# Fitting an antibody to ORF139

An asparagine sat in a loop just beyond a helix of ORF139, the target, and three residues of the starting antibody's light chain converged on it. Around it lay hydrophobic side chains from two helices, a pair of lysines and many acidic residues. Every structure and outcome here was computed rather than measured, with each effect judged by comparing predicted interfaces.

The target sequence, possibly one domain of the protein: MERLDRDKALEILNKTSIVLQNQEDFNVSEVRDVYGAKCVTIGYDTEDYFLIYDNNKLTLNSKPNDSGFDNTVTVNSFEDILNTIGEED

The starting antibody Fv: VH: QVQLVQSGAEVKKPGASVKVSCKASGYNFTSDYMHWVRQAPGQGLEWIGKINPEDDKTHFNQKFEDRATLTVDRSTSTVYMELSSLRSEDTAVYYCAKELDMALAYWGQGTTVTVSS VL: DIQMTQSPSSLSASVGDRVTITCRTSGNRIIRLAWYQQKPGKAPKLLIYNIKNLADAVPSRFSGSGSGTDYTLTISSLQPEDFATYYCQHNSLKSSTFGGGTKVEIK

Backbone model:
């Protein structure tokens, strides 16, 4: 089980919100508290992503269902997020 | 306060190598990449490469990939850039720069490297 | 493979003029573009990060804009201390590229 320090996780959440808010194709929230977890929502193309810090893990979640998400990826850096949602050269 | 202090000027012969140091202070040394950028006399900025001090992951401008080496000494918070097989066209000021929010927010003072016969 | 084209390579302007410098880039869908100012004998100084965010202590007469392939740095009213060379930079996850630079000179 991979654990991520809270200060590092908040740094990643804030960086994601700041960097993506200026991109033409994205709708990005500020960091919010949702039921005791820290969250950034990312609207991109026809997909919504939910970057969530809870239980000492940072996850990028998509395709919500009745009980959670169909897709969940553990991430440890802003680079992991970009590699998941964006194409790089 | 973030500070990047580079080693002093170097004079080298063609074919030699040079190793420039960049000592960092005032922040968590292992957060975000350290970049190296050079500028030949009268010319623009040219990106050499970057290193993540946390895991030693490196990326290079393809032009330098065969000649440049980036290393980290975590005990001294120092990044090193080594350039081998020097030529006169490698004469430049070499900068280290710290990445913050995907931009180069803090720069070292520069190290002049002169390659002459 | 990222292409960066900065224009013009130089310009002459007077104090009070509006100055616009352009950078054209290709490649990644998420563009991380910054602008730097450099004066002779000095290290570059960050002005703008992430396309339009003003760096700390940078005067509000500097602004950045753009999307897609076209990006601009604007100086709304040129001041004596703004005569310098300006560079754009596209910073990707695996590489970085600087524009060729724009020298802003006093007319």

Numbering runs sequentially along each chain, without a standard antibody scheme. Antibody residues are labelled heavy or light. Each variant was built on the best design so far, the incumbent, and compared with it.

## 1. Light K52E

Light Lys52, in CDR-L2, rested against that asparagine, target Asn22. With glutamate in its place, the variant was expected to be a weaker binder, and the starting design remained the incumbent. No reliable pose emerged, though the new negative charge may have been unwelcome near target Glu24 and Asp25.

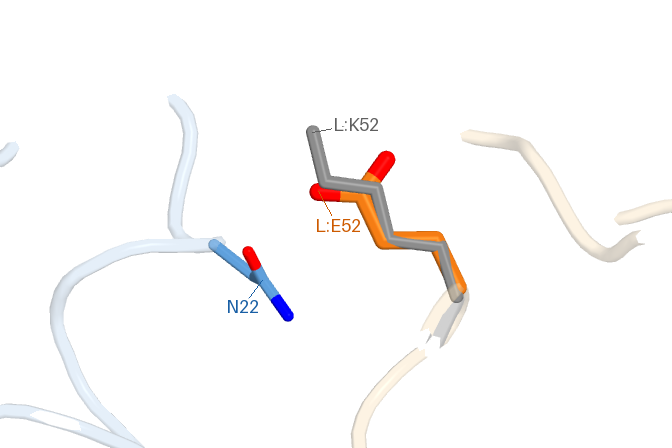
Light K52E overlaid on the earlier design's pose near target Asn22, with the old side chain gray, the new one orange and target residues blue. Only one of the repeated predictions is pictured each time, with dashes for its possible hydrogen bonds; some don't hold up in repeat predictions, and the text doesn't count them.

## 2. Light Y49I

Light Tyr49, a framework residue, only grazed target Ile18. Swapping it for isoleucine gave a weaker predicted binder with no dependable pose, and tyrosine stayed. So faint a contact hardly explained the loss, but the ring may have supported neighbouring loops.

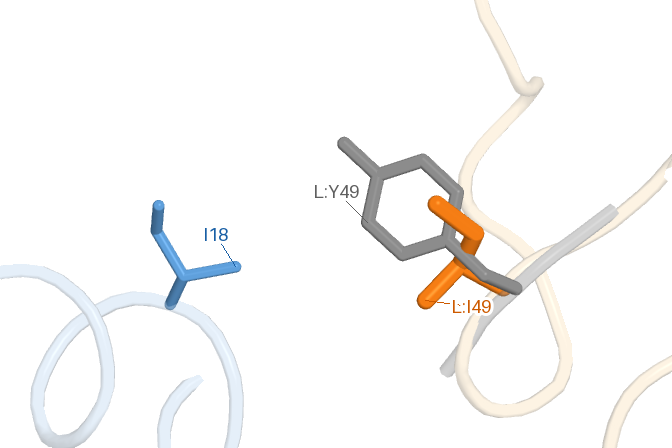
Light Y49I beside target Ile18, overlaid on the earlier design's pose.

## 3. Light S92T

Light Ser92, in CDR-L3, had no consistent contact with the target, and threonine added just a methyl group. The expectation was a weaker binder, so the swap was dropped. The complex could not be placed with confidence, and the contacts offered no explanation.

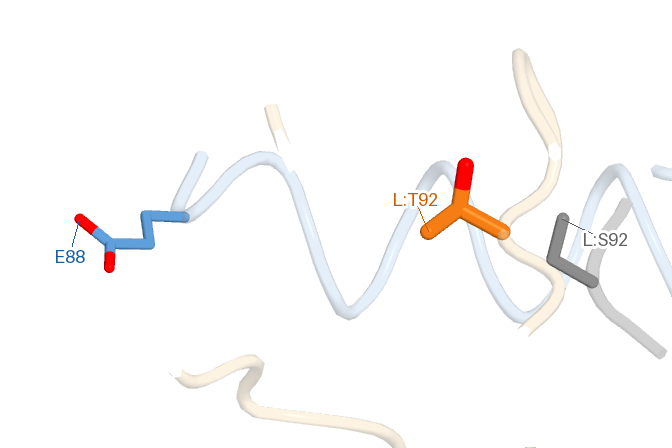
Light S92T with target Glu88.

## 4. Heavy E54F

Heavy Glu54, in CDR-H2, brushed target Lys8 and was replaced by phenylalanine. This variant was expected to bind more weakly and was discarded. Its pose was uncertain, but trading a carboxylate for a hydrophobic ring plausibly gave up an attraction to the lysine.

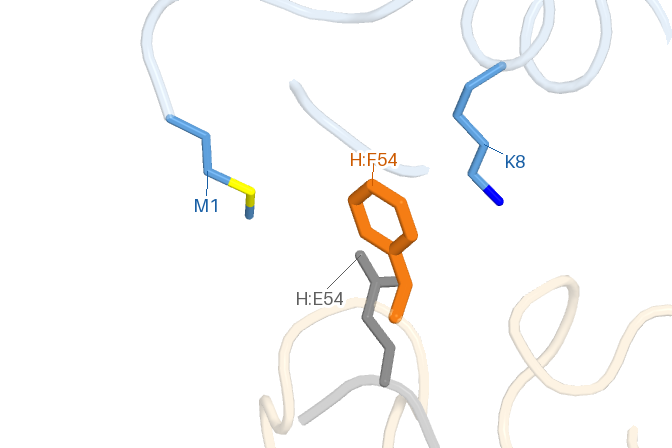
Heavy E54F with target Met1 and Lys8.

## 5. Light S92N

Light Ser92, still without a regular partner on the target, next became asparagine. A weaker binder was predicted, with no settled pose, and serine was retained. Both replacements were larger than serine, suggesting that space or loop shape mattered here.

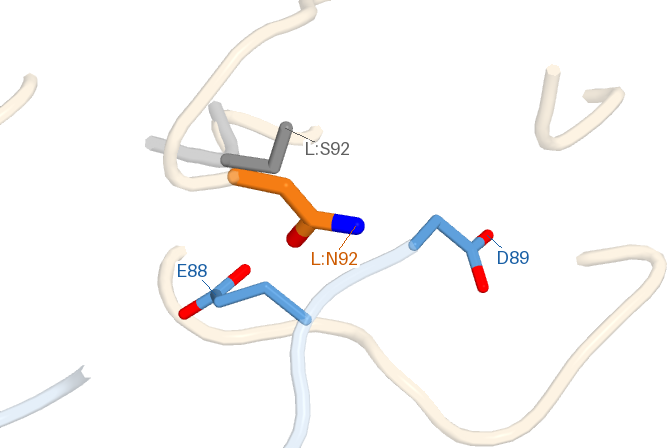
Light S92N near target Glu88 and Asp89, overlaid on the earlier design's pose.

## 6. Light G27E

Light Gly27, in CDR-L1, made no lasting contact with the target. Glutamate there was expected to make a weaker binder, leaving the incumbent in place. No trustworthy pose was found. The loop may have needed glycine's flexibility, or the acid may have been repelled by the target's acidic tail, Glu87 to Asp89.

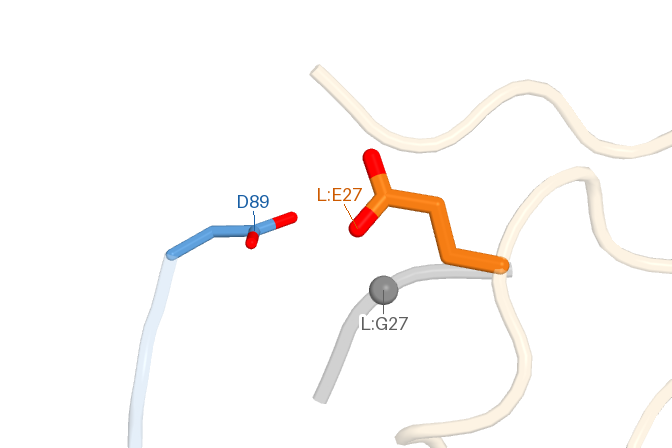
Light G27E near target Asp89, overlaid on the earlier design's pose.

## 7. Heavy Y33N, light N28D and light I30L

Heavy Tyr33, in CDR-H1, lay against target Glu79 and hydrogen-bonded to it, and light Asn28 did the same with target Glu88. Light Ile30 nestled against target Leu20, Gln23 and Phe26. Changing all three yielded a weaker predicted binder, and none of the swaps was kept.

The pose was unresolved, and no single swap could be blamed. Losing the tyrosine ring and putting an acid beside target Glu88 were both plausible costs.

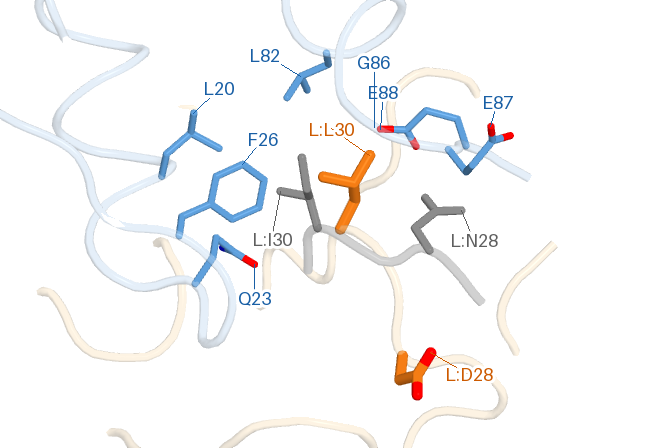
Light I30L and N28D overlaid on the earlier design's pose, among target residues including Leu20, Gln23, Phe26 and Glu88.

## 8. Heavy D32Y, heavy D101Q and light I31N

Heavy Asp32, in CDR-H1, formed a salt bridge with target Lys15 while sitting near the like-charged target Glu11. Heavy Asp101, in CDR-H3, skimmed the same lysine, and the backbone of light Ile31 hydrogen-bonded to target Gln23. The triple variant was expected to be a weaker binder and was set aside.

It had no convincing pose. Removing the salt bridge may have hurt, although the three effects could not be separated.

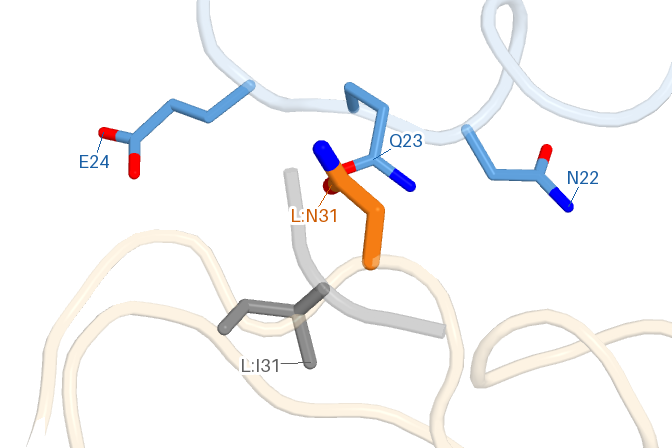
Light I31N near target Asn22, Gln23 and Glu24, overlaid on the earlier design's pose.

## 9. Light R32W

Light Arg32, in CDR-L1, leaned on target Val19. With tryptophan there, the design was expected to be a far stronger binder, and it became the incumbent.

Light Trp32 kept the contact with target Val19, hydrogen-bonded to that residue's backbone, and reached target Phe78 and Leu82. The likely reason was that this patch, spanning two helices, suited a broad hydrophobic ring better than a charged group. Tryptophan's ring NH also offered a donor for a backbone carbonyl.

Elsewhere, heavy Asp101 settled against target Ile18, light Asn50 gained a hydrogen bond to target Gln23, and heavy Asp32 was no longer close to target Glu11. Light Asn28 lost its packing against target Glu88, as did light Ile30 against target Leu20.

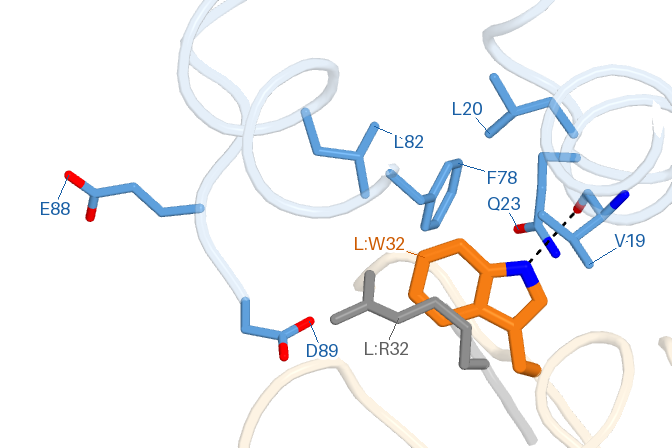
Light R32W among target residues including Val19, Leu20, Phe78 and Leu82.

## 10. Heavy N28T, light I30F and light I31K

Heavy Asn28, in CDR-H1, had no stable target contact. Light Ile30 now touched target Gln23, Phe26 and Glu87, while light Ile31 held its backbone hydrogen bond to target Gln23. Together the three swaps produced a stronger predicted binder, and all were carried forward.

Light Phe30 kept those three contacts and added target Leu20 and Leu82. Light Lys31 preserved the backbone bond, and heavy Thr28 still had no steady partner. Nearby, light Arg29 gained contact with target Phe26 and a hydrogen bond to the backbone of target Glu24. Fuller hydrophobic packing by the phenylalanine was a reasonable explanation, as was extra positive charge near an acidic loop, but no swap was tested alone.

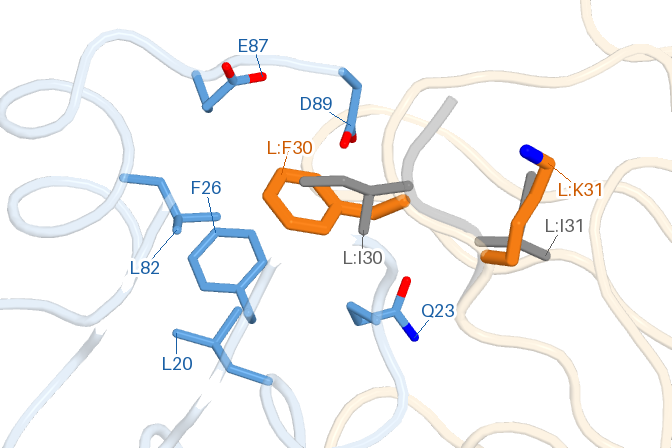
Light I30F and I31K with target residues including Leu20, Gln23, Phe26, Leu82 and Glu87.

## 11. Heavy D101Y

Heavy Asp101, which lay against target Ile18, was swapped for tyrosine. The result was expected to be a stronger binder and took over as the incumbent.

Heavy Tyr101 packed against both target Ile18 and Lys15. A ring probably covered the isoleucine and the lysine's hydrocarbon stem better than a short, charged side chain could. Meanwhile, light Ile51 came into contact with target Asn22, and light Ser92 lost a hydrogen bond it had acquired with target Asp89.

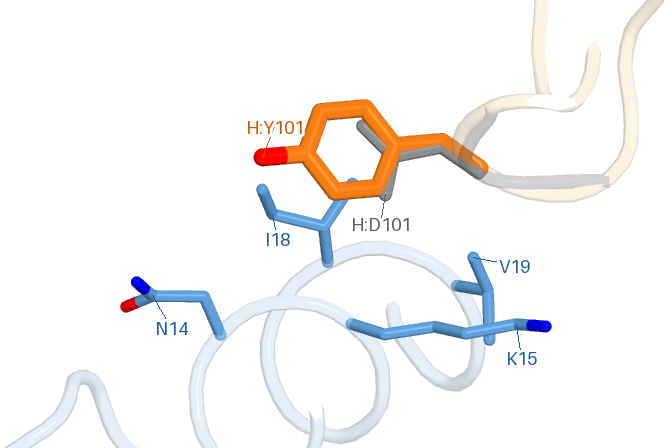
Heavy D101Y with target Asn14, Lys15, Ile18 and Val19.

## 12. Heavy S31Y

Heavy Ser31, in CDR-H1, made only glancing contact with target Lys8. Tyrosine there left the predicted binding about the same, so the incumbent stood.

The new side chain hydrogen-bonded to target Asp5 and lay across target Asp7, Lys8 and Glu11. Other contacts appeared, including a salt bridge from light Arg29 to target Asp25, while heavy Thr30 left target Glu11 and light Ile51 left target Asn22. Gains and losses may have cancelled, or covering this charged edge may have been worth little.

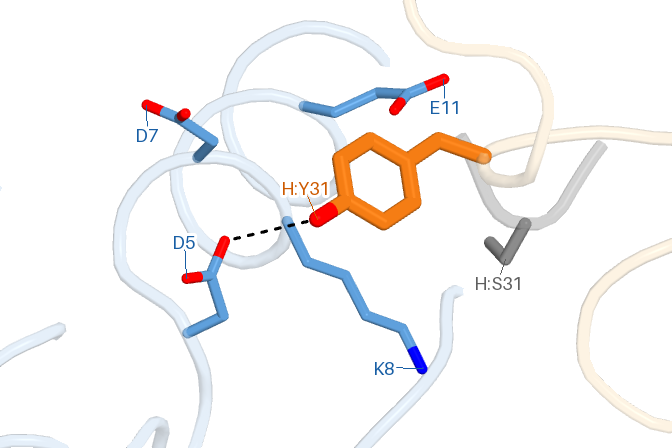
Heavy S31Y with target Asp5, Asp7, Lys8 and Glu11.

## 13. Heavy Y101R, light R29Q and light F30L

Heavy Tyr101 covered target Lys15 and Ile18. Light Arg29 formed a salt bridge with target Glu87, touched target Phe26 and bonded to the backbone of target Glu24. Light Phe30 sat among target Leu20, Gln23, Phe26, Leu82 and Glu87. Replacing all three was expected to give a far weaker binder, and the incumbent was kept.

No credible pose remained. The variant had shed two aromatic rings and a salt bridge, and had put a positive charge where target Lys15 could repel it. Any of these might have contributed.

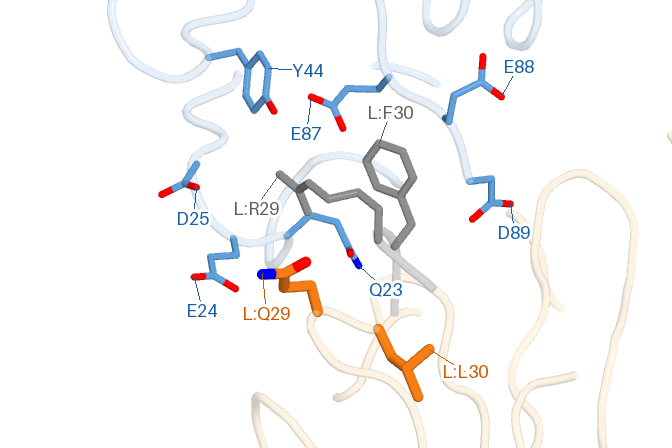
Light F30L and R29Q overlaid on the earlier design's pose, with target residues including Gln23, Glu24 and Glu87.

## 14. Light K52A

Light Lys52, still resting on target Asn22, was trimmed to alanine. The variant was expected to be neither a stronger nor a weaker binder, and lysine stayed.

Alanine scarcely reached the asparagine, so that packing seemed dispensable. This suggested that glutamate had suffered in variant 1 from its negative charge more than from the loss of lysine, although the two were tested on different incumbents.

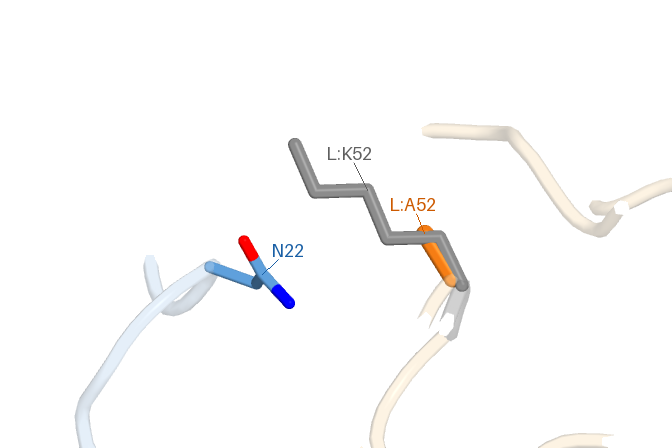
Light K52A beside target Asn22.

## 15. Light L93R

Light Leu93, in CDR-L3, touched target Phe78, Glu79, Leu82 and Asp89, and its backbone hydrogen-bonded to the last of these. With arginine, an about equally strong binder was predicted, and the swap was not adopted.

Light Arg93 kept the contacts with target Leu82 and Asp89 but gave up Phe78 and Glu79. It added a salt bridge to target Glu88 and hydrogen bonds to target Asn83 and the backbone of target Glu87. The polar gains apparently offset the lost packing.

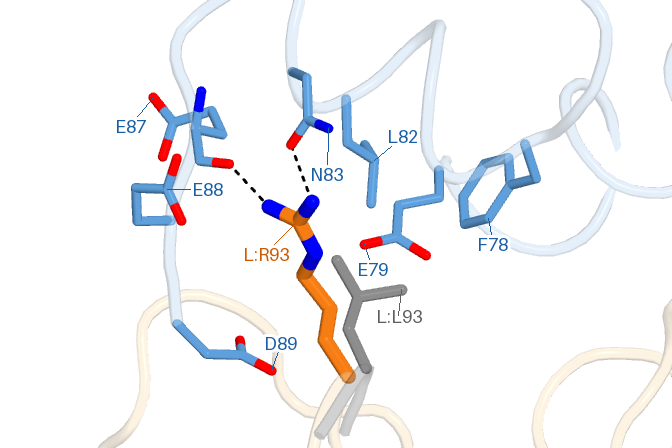
Light L93R among target residues including Phe78, Leu82, Asn83, Glu88 and Asp89.

## 16. Heavy K57R

Heavy Lys57, in CDR-H2, formed a salt bridge with target Glu79. Swapping it for arginine made little difference to the expected binding, and the incumbent held.

The arginine only just reached target Glu79, and heavy Thr30 lost its contact with target Glu11. This particular salt bridge therefore seemed to contribute little.

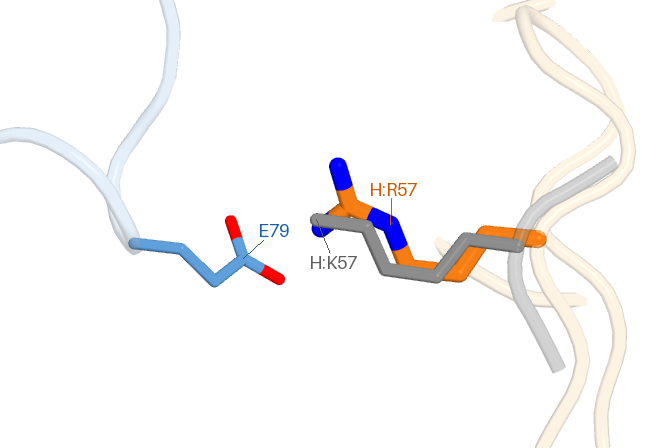
Heavy K57R beside target Glu79.

## The resulting design

The best design was variant 11, carrying heavy N28T and D101Y with light I30F, I31K and R32W. It was expected to be a far stronger binder than the start, and its interface was predicted with confidence.

Its sequence: VH: QVQLVQSGAEVKKPGASVKVSCKASGYTFTSDYMHWVRQAPGQGLEWIGKINPEDDKTHFNQKFEDRATLTVDRSTSTVYMELSSLRSEDTAVYYCAKELYMALAYWGQGTTVTVSS VL: DIQMTQSPSSLSASVGDRVTITCRTSGNRFKWLAWYQQKPGKAPKLLIYNIKNLADAVPSRFSGSGSGTDYTLTISSLQPEDFATYYCQHNSLKSSTFGGGTKVEIK

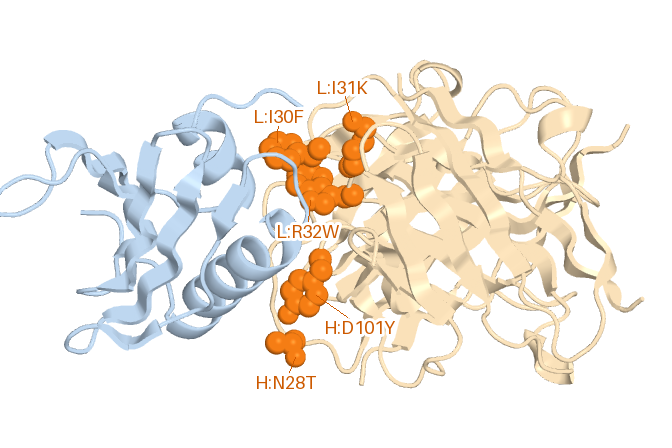
The final complex, with the target pale blue, the binder pale orange and side chains that differ from the start as orange spheres.

## What the predictions favored

Above all, the predictions favored aromatic rings on the target's hydrophobic surface. Light Trp32, covering target Val19, Phe78 and Leu82 with a backbone hydrogen bond besides, had the clearest support. Heavy Tyr101 on target Lys15 and Ile18 also helped by itself. Light Phe30, against target Leu20, Phe26 and Leu82, fitted the pattern, though its benefit was never isolated.

Polar contacts surrounded this core. Light Asn50, Asn53 and the backbone of light Lys31 held the target's loop at Asn22 and Gln23. Heavy Asp32, Glu99 and Glu54 paired with target Lys15 and Lys8, while light Arg29 met target Glu87. There was latitude for alanine at light 52, arginine at light 93 or heavy 57, and tyrosine at heavy 31, none with a clear gain.

The predictions argued against glutamate at light 27 or 52, near the target's acidic loops, and against phenylalanine at heavy 54. On the starting design they also disfavored enlarging light Ser92 or replacing light Tyr49 with isoleucine, even though those residues had little or no contact with the target.